# Reading a nanobody interface on LeuD

The surface this nanobody covers on LeuD, from Cyanophyceae, is mostly helical, with hydrophobic side chains bordered by arginines and a loop at the chain's end.

Target sequence: MTDANKILNLGNDINTDDIIPAKRGTNDDPDHLKQYALEHIIGVGELLQYDEIEAGDNFGCGSSREIAPIALKAAGIKKVKARSFAEIFYRNSINIGLPLEIIGETEQNPVVEAIATAGGLMAFNQKRRLEKDILS

Starting nanobody: QLQLVESGGGLVQAGGSMRLSCAASRNIYYLEMGWHRQAPGKQRELVAKIFFDDIDYADSVKGRFTISRDNTKNTVYLQMNSLKVEDTAVYYCAARNFYSKELYWGQGTQVTVSS

This is the structural model for those sequences.
Amino acid sequence: MTDANKILNLGNDINTDDIIPAKRGTNDDPDHLKQYALEHIIGVGELLQYDEIEAGDNFGCGSSREIAPIALKAAGIKKVKARSFAEIFYRNSINIGLPLEIIGETEQNPVVEAIATAGGLMAFNQKRRLEKDILS
Amino acid sequence: QLQLVESGGGLVQAGGSMRLSCAASRNIYYLEMGWHRQAPGKQRELVAKIFFDDIDYADSVKGRFTISRDNTKNTVYLQMNSLKVEDTAVYYCAARNFYSKELYWGQGTQVTVSS
Repeated sequence: MTDANKILNLGNDINTDDIIPAKRGTNDDPDHLKQYALEHIIGVGELLQYDEIEAGDNFGCGSSREIAPIALKAAGIKKVKARSFAEIFYRNSINIGLPLEIIGETEQNPVVEAIATAGGLMAFNQKRRLEKDILS
Repeated sequence: QLQLVESGGGLVQAGGSMRLSCAASRNIYYLEMGWHRQAPGKQRELVAKIFFDDIDYADSVKGRFTISRDNTKNTVYLQMNSLKVEDTAVYYCAARNFYSKELYWGQGTQVTVSS
């Protein structure tokens, strides 16, 4: 089936424990984490059927655990749209290549998408260093 | 469109420290920000650059210089420690948008290191 993306709609203040319970972090293997992403909101393994998340304010708040964006990416989430993101979650997501979109933003989103398309910040920087760089 | 204004340069004795600031006229969070320098008779060279959490330094300044930014003030800093006479140059702030390919330069600030 080639349907449009299946979107999970969430509210405000989805914290890192909502995204991945702290007890699941003792095994940080992405194949493990993906089964438990958002387990208390939608059920174990249920995120795997979704392509995207849309949320409100302050997505990724709470503790700054890197396993939260890892779990979402491992579950196959292609993009998280939100009105706003907690700063450290946003940064960690960029680093690992989880695509994020701030609703209504037009200048920062394209840069973040380019980083995610490359597979994360390290991959993006390797790619750009192979191109002729006007600054260097 | 984007304006960059350097400040903090001046005269300093070798072994001393100096902090440069680059104030941007708008949001710089998604830009690659950098410091370059040009000594008399030499080509402009990269000193340091920062893009999100990715930071690079020229070998000649590693361990002595630190680039940082304060996104709430749209400002990038270059902390220069253990300064040497060869660090004497005009220092320029630069910004690059990798998506749009836009490239911006400041006017430069003179740093002079005396022995």

Numbering is sequential along each chain, without an antibody scheme. All structures and binding effects here are computed rather than measured, and may be mistaken. Each mutant is built on the reference, the best design so far, and compared with it.

## Arginine 26 to tyrosine, tyrosine 29 to threonine

In CDR1, Arg26 forms a salt bridge with target Glu107, while Tyr29 rests against target Tyr90 and Gln108. How do these changes affect the bound state?

It is predicted to be greatly destabilised, and no reliable pose emerges. Losing either the charge pair or the ring could be responsible.

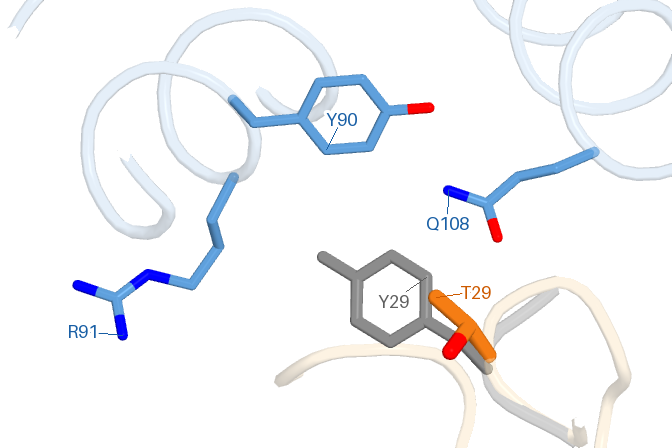
Tyrosine 29 to threonine on the reference pose near Tyr90 and Gln108, with the old side chain gray, the new orange and target residues blue. Dashes in these pictures mark polar contacts in a single prediction; the text counts only contacts that most of the models share.

## Tyrosine 30 to leucine, aspartate 56 to glycine

Tyr30 hydrogen-bonds to target Glu107 and touches Gln108 and Val111; CDR2's Asp56 pairs with target Arg129. Would these changes compromise the binder's hold?

Yes, severely, by prediction. The binder finds no convincing position, perhaps because neither replacement can make the old polar contact.

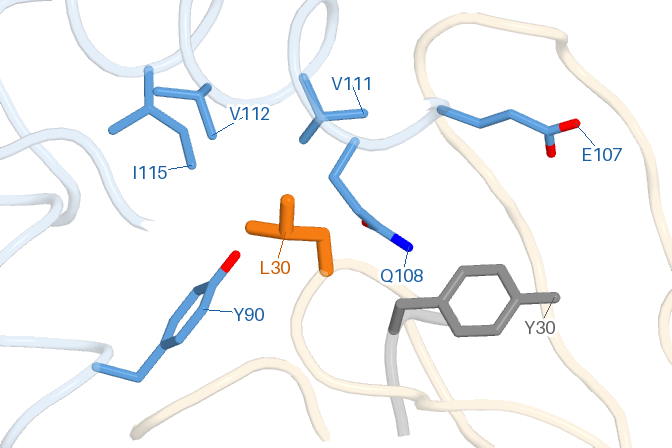
Tyrosine 30 to leucine near target Glu107, Gln108 and Val111.

## Arginine 26 to tryptophan, alanine 94 to tyrosine

Arg26 pairs with target Glu107, and CDR3's Ala94 grazes target Leu135. Does the nanobody bind better with two aromatics here?

No, predicted binding is worse, and the pose is uncertain. Lost charge or crowding around position 94 might explain it.

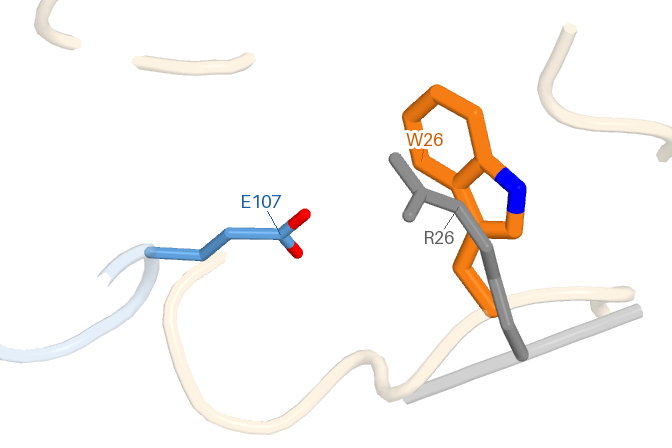
Arginine 26 to tryptophan on the reference pose, beside target Glu107.

## Alanine 94 to leucine, leucine 103 to isoleucine

Ala94 skims target Leu135, while Leu103, also in CDR3, lies against target Ile134 and Leu135. What happens to the bound state?

It is modelled as essentially unaltered, so the start remains the reference. Neither new residue keeps steady contact, and binder Arg96 leaves Leu135, suggesting that this particular packing contributes little.

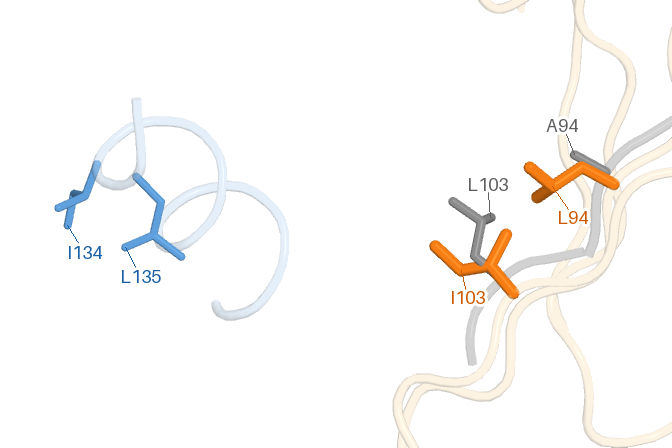
Alanine 94 to leucine and leucine 103 to isoleucine near target Ile134 and Leu135.

## Aspartate 54 to threonine

In CDR2, Asp54 touches target Leu121, hydrogen-bonds to Asn125 and forms salt bridges with Arg128 and Arg129. Is threonine likely to loosen the hold?

Yes, the predicted hold is far weaker, with no dependable pose. Threonine plausibly gives up the charge without offering enough surface in exchange.

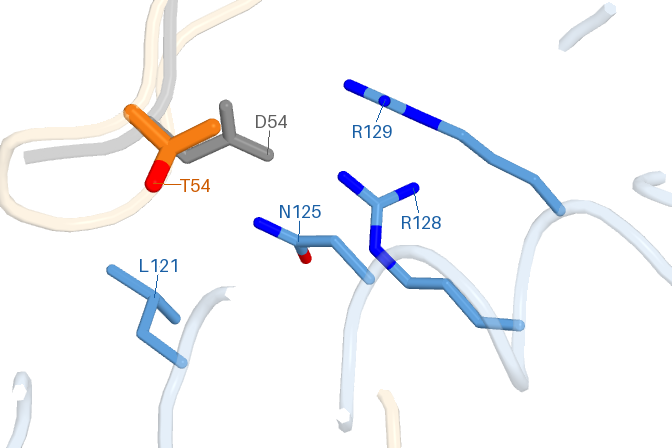
Aspartate 54 to threonine on the reference pose, near target Asn125, Arg128 and Arg129.

## Arginine 96 to leucine, tyrosine 99 to leucine

In CDR3, Arg96 pairs with target Asp133 and touches Leu135; Tyr99 sits on target Pro110. Is binding better with two leucines?

Yes, it is predicted to be better, and this mutant becomes the reference. Leu96 has no lasting contact, while Leu99 reaches both Pro110 and target Val111. A closer hydrophobic fit may help, though neither change is tested alone.

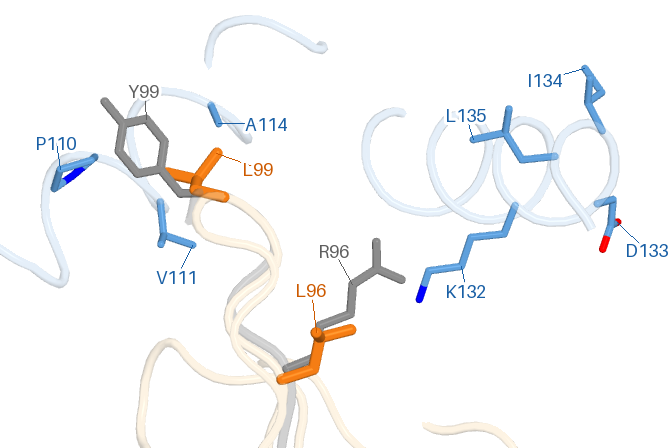
Arginine 96 to leucine and tyrosine 99 to leucine near target Pro110, Val111 and Asp133.

## Phenylalanine 52 to arginine, aspartate 54 to tyrosine

CDR2's Phe52 nestles among target Ile94, Val111, Ile115 and Leu121; Asp54 now engages target Asn125 and Arg129. How would you characterise the impact on the bound state?

It is strongly destabilised in the prediction, with no settled pose. Putting a charge among hydrophobic residues is a likely cost, but tyrosine's share cannot be separated.

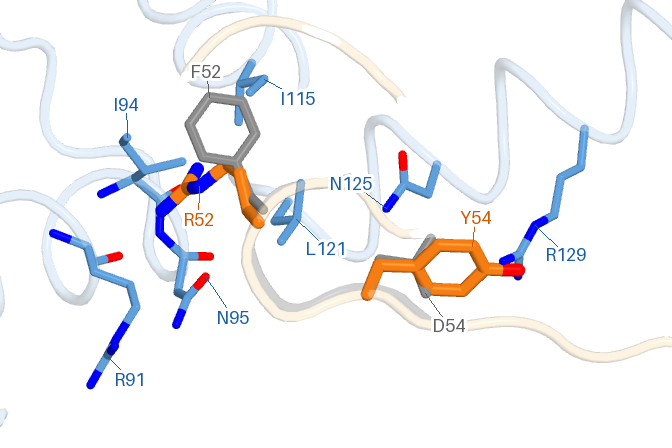
Phenylalanine 52 to arginine and aspartate 54 to tyrosine on the reference pose, near target Ile94, Leu121 and Asn125.

## Aspartate 54 to arginine

Asp54 hydrogen-bonds to target Asn125 and pairs with Arg129. Would reversing its charge compromise the hold?

Yes, a large loss is expected, and the binder cannot be reliably placed. The target's nearby arginines probably repel the newcomer.

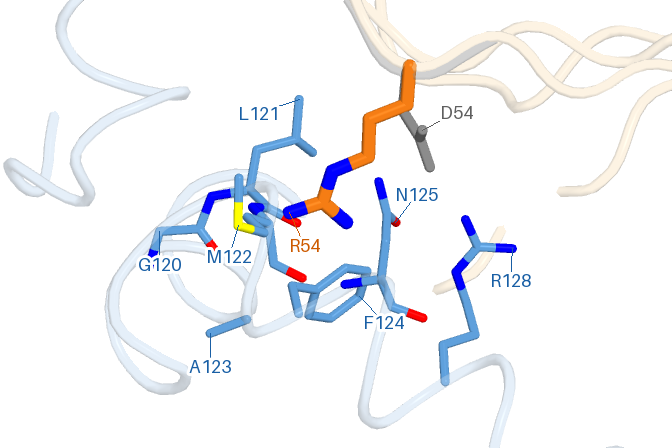
Aspartate 54 to arginine on the reference pose, near target Leu121, Asn125 and Arg128.

## Aspartate 53 to tryptophan, leucine 99 to isoleucine

CDR2's Asp53 pairs with target Arg91 and hydrogen-bonds to Asn95; Leu99 covers target Pro110 and Val111. Does this mutant bind better?

No, it is computed to bind worse. Trp53 merely leans on Arg91, while Ile99 adds target Ala114 and Phe124, and CDR1's contacts shift. The lost polar bonds or isoleucine's different branching may outweigh the extra packing.

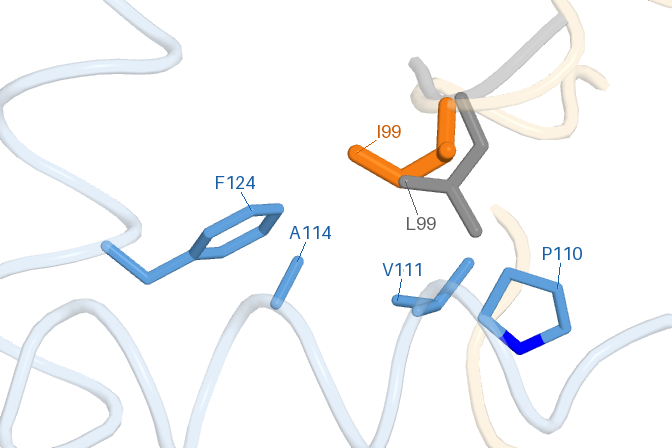
Leucine 99 to isoleucine among target Pro110, Val111, Ala114 and Phe124.

## Phenylalanine 52 to isoleucine

Phe52 occupies the target patch of Ile94, Val111, Ile115 and Leu121. What does a smaller hydrophobic residue do to the bound state?

It sharply destabilises the modelled complex, leaving no trustworthy pose. This single change suggests that the ring's size and shape matter beyond hydrophobicity.

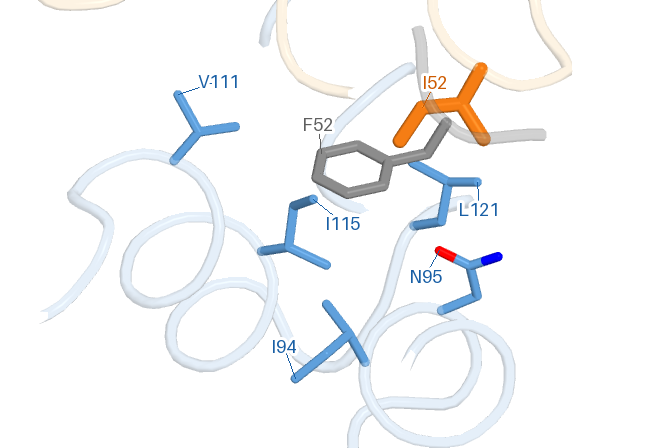
Phenylalanine 52 to isoleucine near target Ile94, Ile115 and Leu121.

## Tyrosine 30 to glutamate, phenylalanine 98 to histidine

Tyr30 contacts target Glu107, Gln108 and Val111; CDR3's Phe98 lies against target Phe124 and Arg128. Would the hold suffer?

Yes, greatly, in a prediction that yields no clear pose. Glu30 may be repelled by Glu107, although histidine could also contribute.

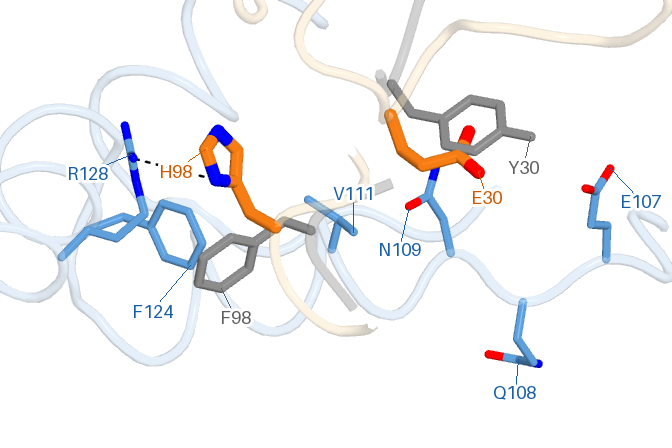
Tyrosine 30 to glutamate and phenylalanine 98 to histidine near target Glu107, Phe124 and Arg128.

## Phenylalanine 98 to glutamate

Phe98 presses its ring against target Phe124 and Arg128. Does the nanobody bind better with an acid here?

Yes, predicted binding improves, and the change is carried forward. Glu98 keeps both contacts and adds a salt bridge to Arg128. That pairing probably explains the gain, even though binder Asp56 loses its bridge to target Arg129.

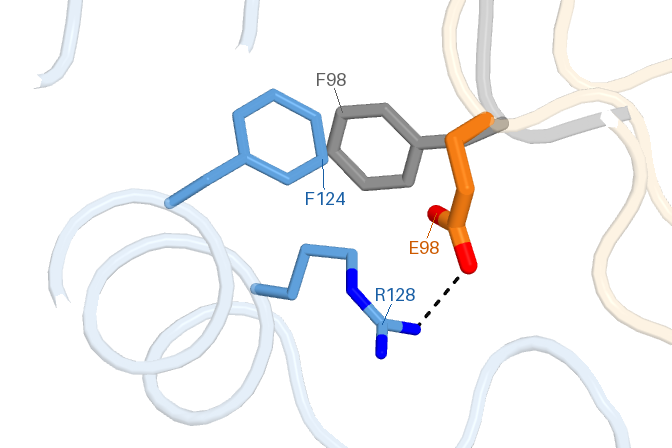
Phenylalanine 98 to glutamate beside target Phe124 and Arg128.

## Tyrosine 29 to tryptophan, phenylalanine 52 to glycine

Tyr29 touches target Tyr90 and Gln108, and Phe52 fills the hydrophobic patch around target Ile115. How does the bound state respond?

It is computed to be much less stable, without a credible pose. Glycine presumably leaves the patch empty; tryptophan's own effect is unknown.

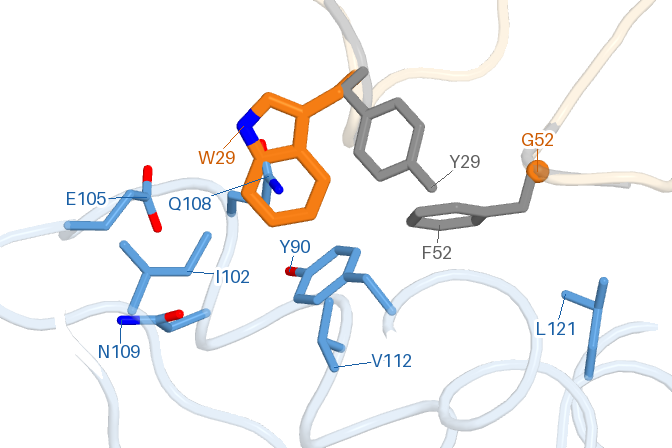
Tyrosine 29 to tryptophan and phenylalanine 52 to glycine on the reference pose, near target Tyr90, Gln108 and Leu121.

## Aspartate 54 to tyrosine, glutamate 98 to proline

Asp54 bonds with target Asn125, Arg128 and Arg129; Glu98 touches target Phe124 and pairs with Arg128. Would replacing both acids compromise the hold?

Unlikely; the predicted hold tightens greatly, making this the reference. Tyr54 lies against target Leu121 and Asn125, and Pro98 against Phe124. Binder Glu32 and His36 gain hydrogen bonds to the backbone of target Leu135 and Ser136, respectively, while binder Phe51 and Phe52 shed some packing. A broad ring and a stiffer CDR3 may together repay the lost charges, but neither earns the credit alone.

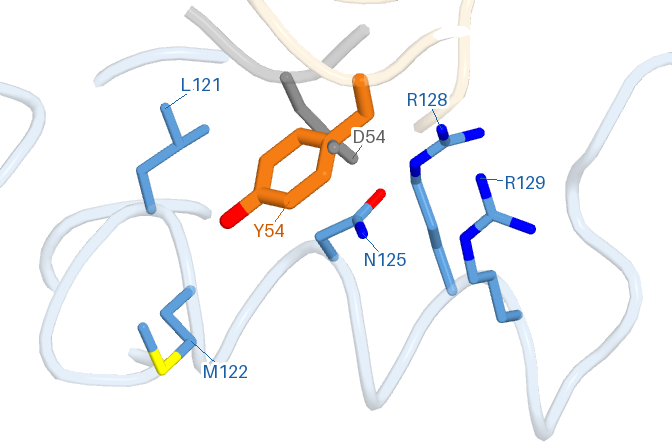
Aspartate 54 to tyrosine near target Leu121, Asn125 and Arg129.

## Leucine 99 to isoleucine

Leu99 rests on target Pro110 and Val111. Is binding better when this is the only change?

No, it is predicted to be far worse. Ile99 again adds target Ala114 and Phe124, but binder Asp53 loses its salt bridge to target Arg91, and binder Tyr29 leaves target Gln108. Branching nearer the backbone may shift how the whole nanobody sits.

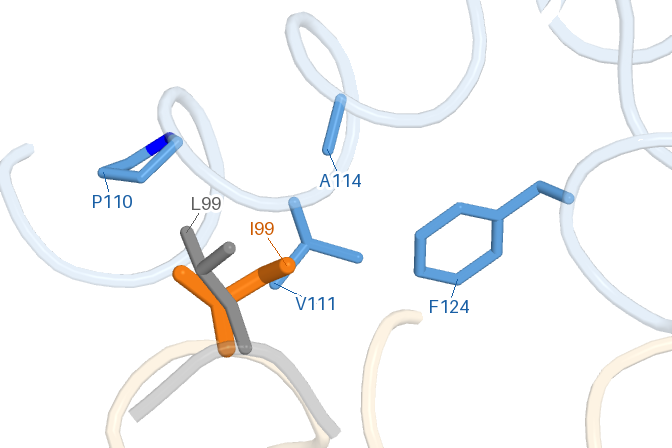
Leucine 99 to isoleucine beside target Pro110, Val111, Ala114 and Phe124.

## Lysine 101 to alanine

CDR3's Lys101 lies against target Asp133 and forms a salt bridge with it. What is alanine's impact on the bound state?

The modelled complex is heavily destabilised. Ala101 makes no steady contact, and the hydrogen bonds from binder Glu32 and His36 to the target backbone disappear. Lysine probably helps secure the target's terminal loop.

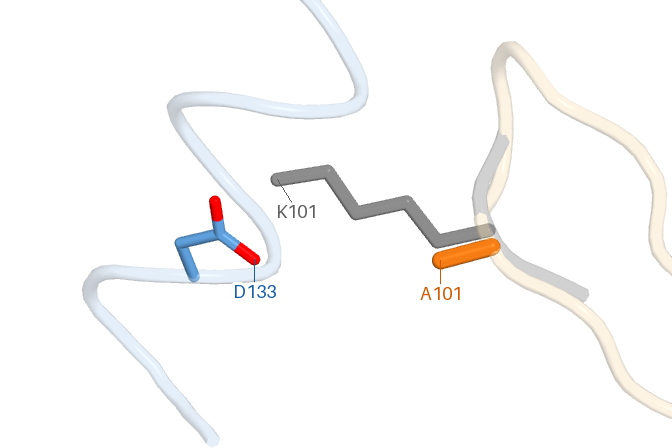
Lysine 101 to alanine beside target Asp133.

## Aspartate 56 to methionine, leucine 99 to tyrosine

In this reference, Asp56 pairs with target Arg129 again, and Leu99 touches target Pro110 and Val111. Would these changes weaken the hold?

Yes, the expected loss is large. Tyr99 keeps both contacts, but Met56 finds no steady partner, and binder Glu32 loses its bond to target Leu135. The missing charge, the bulkier ring or both could be responsible.

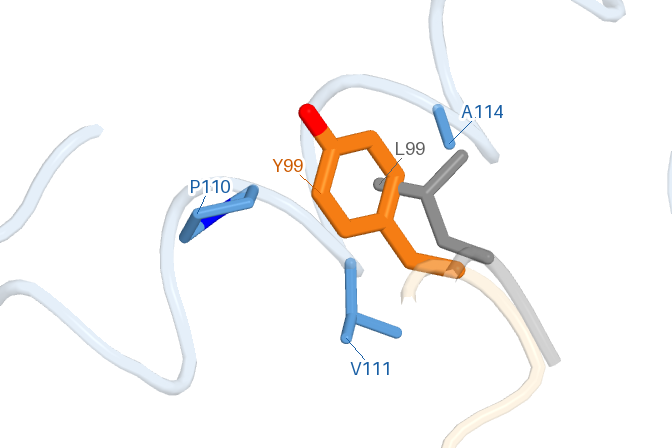
Leucine 99 to tyrosine near target Pro110, Val111 and Ala114.

## What this target wants from a binder

The best design, predicted to bind far better than the start, carries aspartate 54 to tyrosine, arginine 96 to leucine, phenylalanine 98 to proline and tyrosine 99 to leucine.

Final sequence: QLQLVESGGGLVQAGGSMRLSCAASRNIYYLEMGWHRQAPGKQRELVAKIFFDYIDYADSVKGRFTISRDNTKNTVYLQMNSLKVEDTAVYYCAALNPLSKELYWGQGTQVTVSS

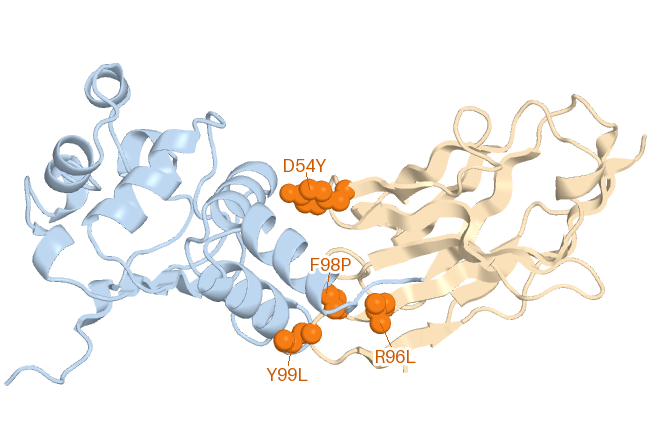
The final complex, with the target pale blue, the binder pale orange and side chains that differ from the start as orange spheres.

The predictions favor an aromatic centre on the binder: Phe52 against target Ile94, Ile115 and Leu121, with Phe51 on target Phe124. They favor Tyr54 together with Pro98, and Leu99 together with Leu96. Binder Tyr29 and Tyr30 seem worth keeping, although neither is changed alone.

Around that centre, they favor matched charges: binder Lys101 with target Asp133 and, less certainly, binder Asp53 and Asp56 with target Arg91 and Arg129. Hydrogen bonds to the target's terminal backbone also accompany the best predicted binding.

They argue against removing the ring at binder position 52, threonine or arginine at 54, and alanine at 101. They also disfavor isoleucine at 99, which touches more of the target yet weakens predicted binding.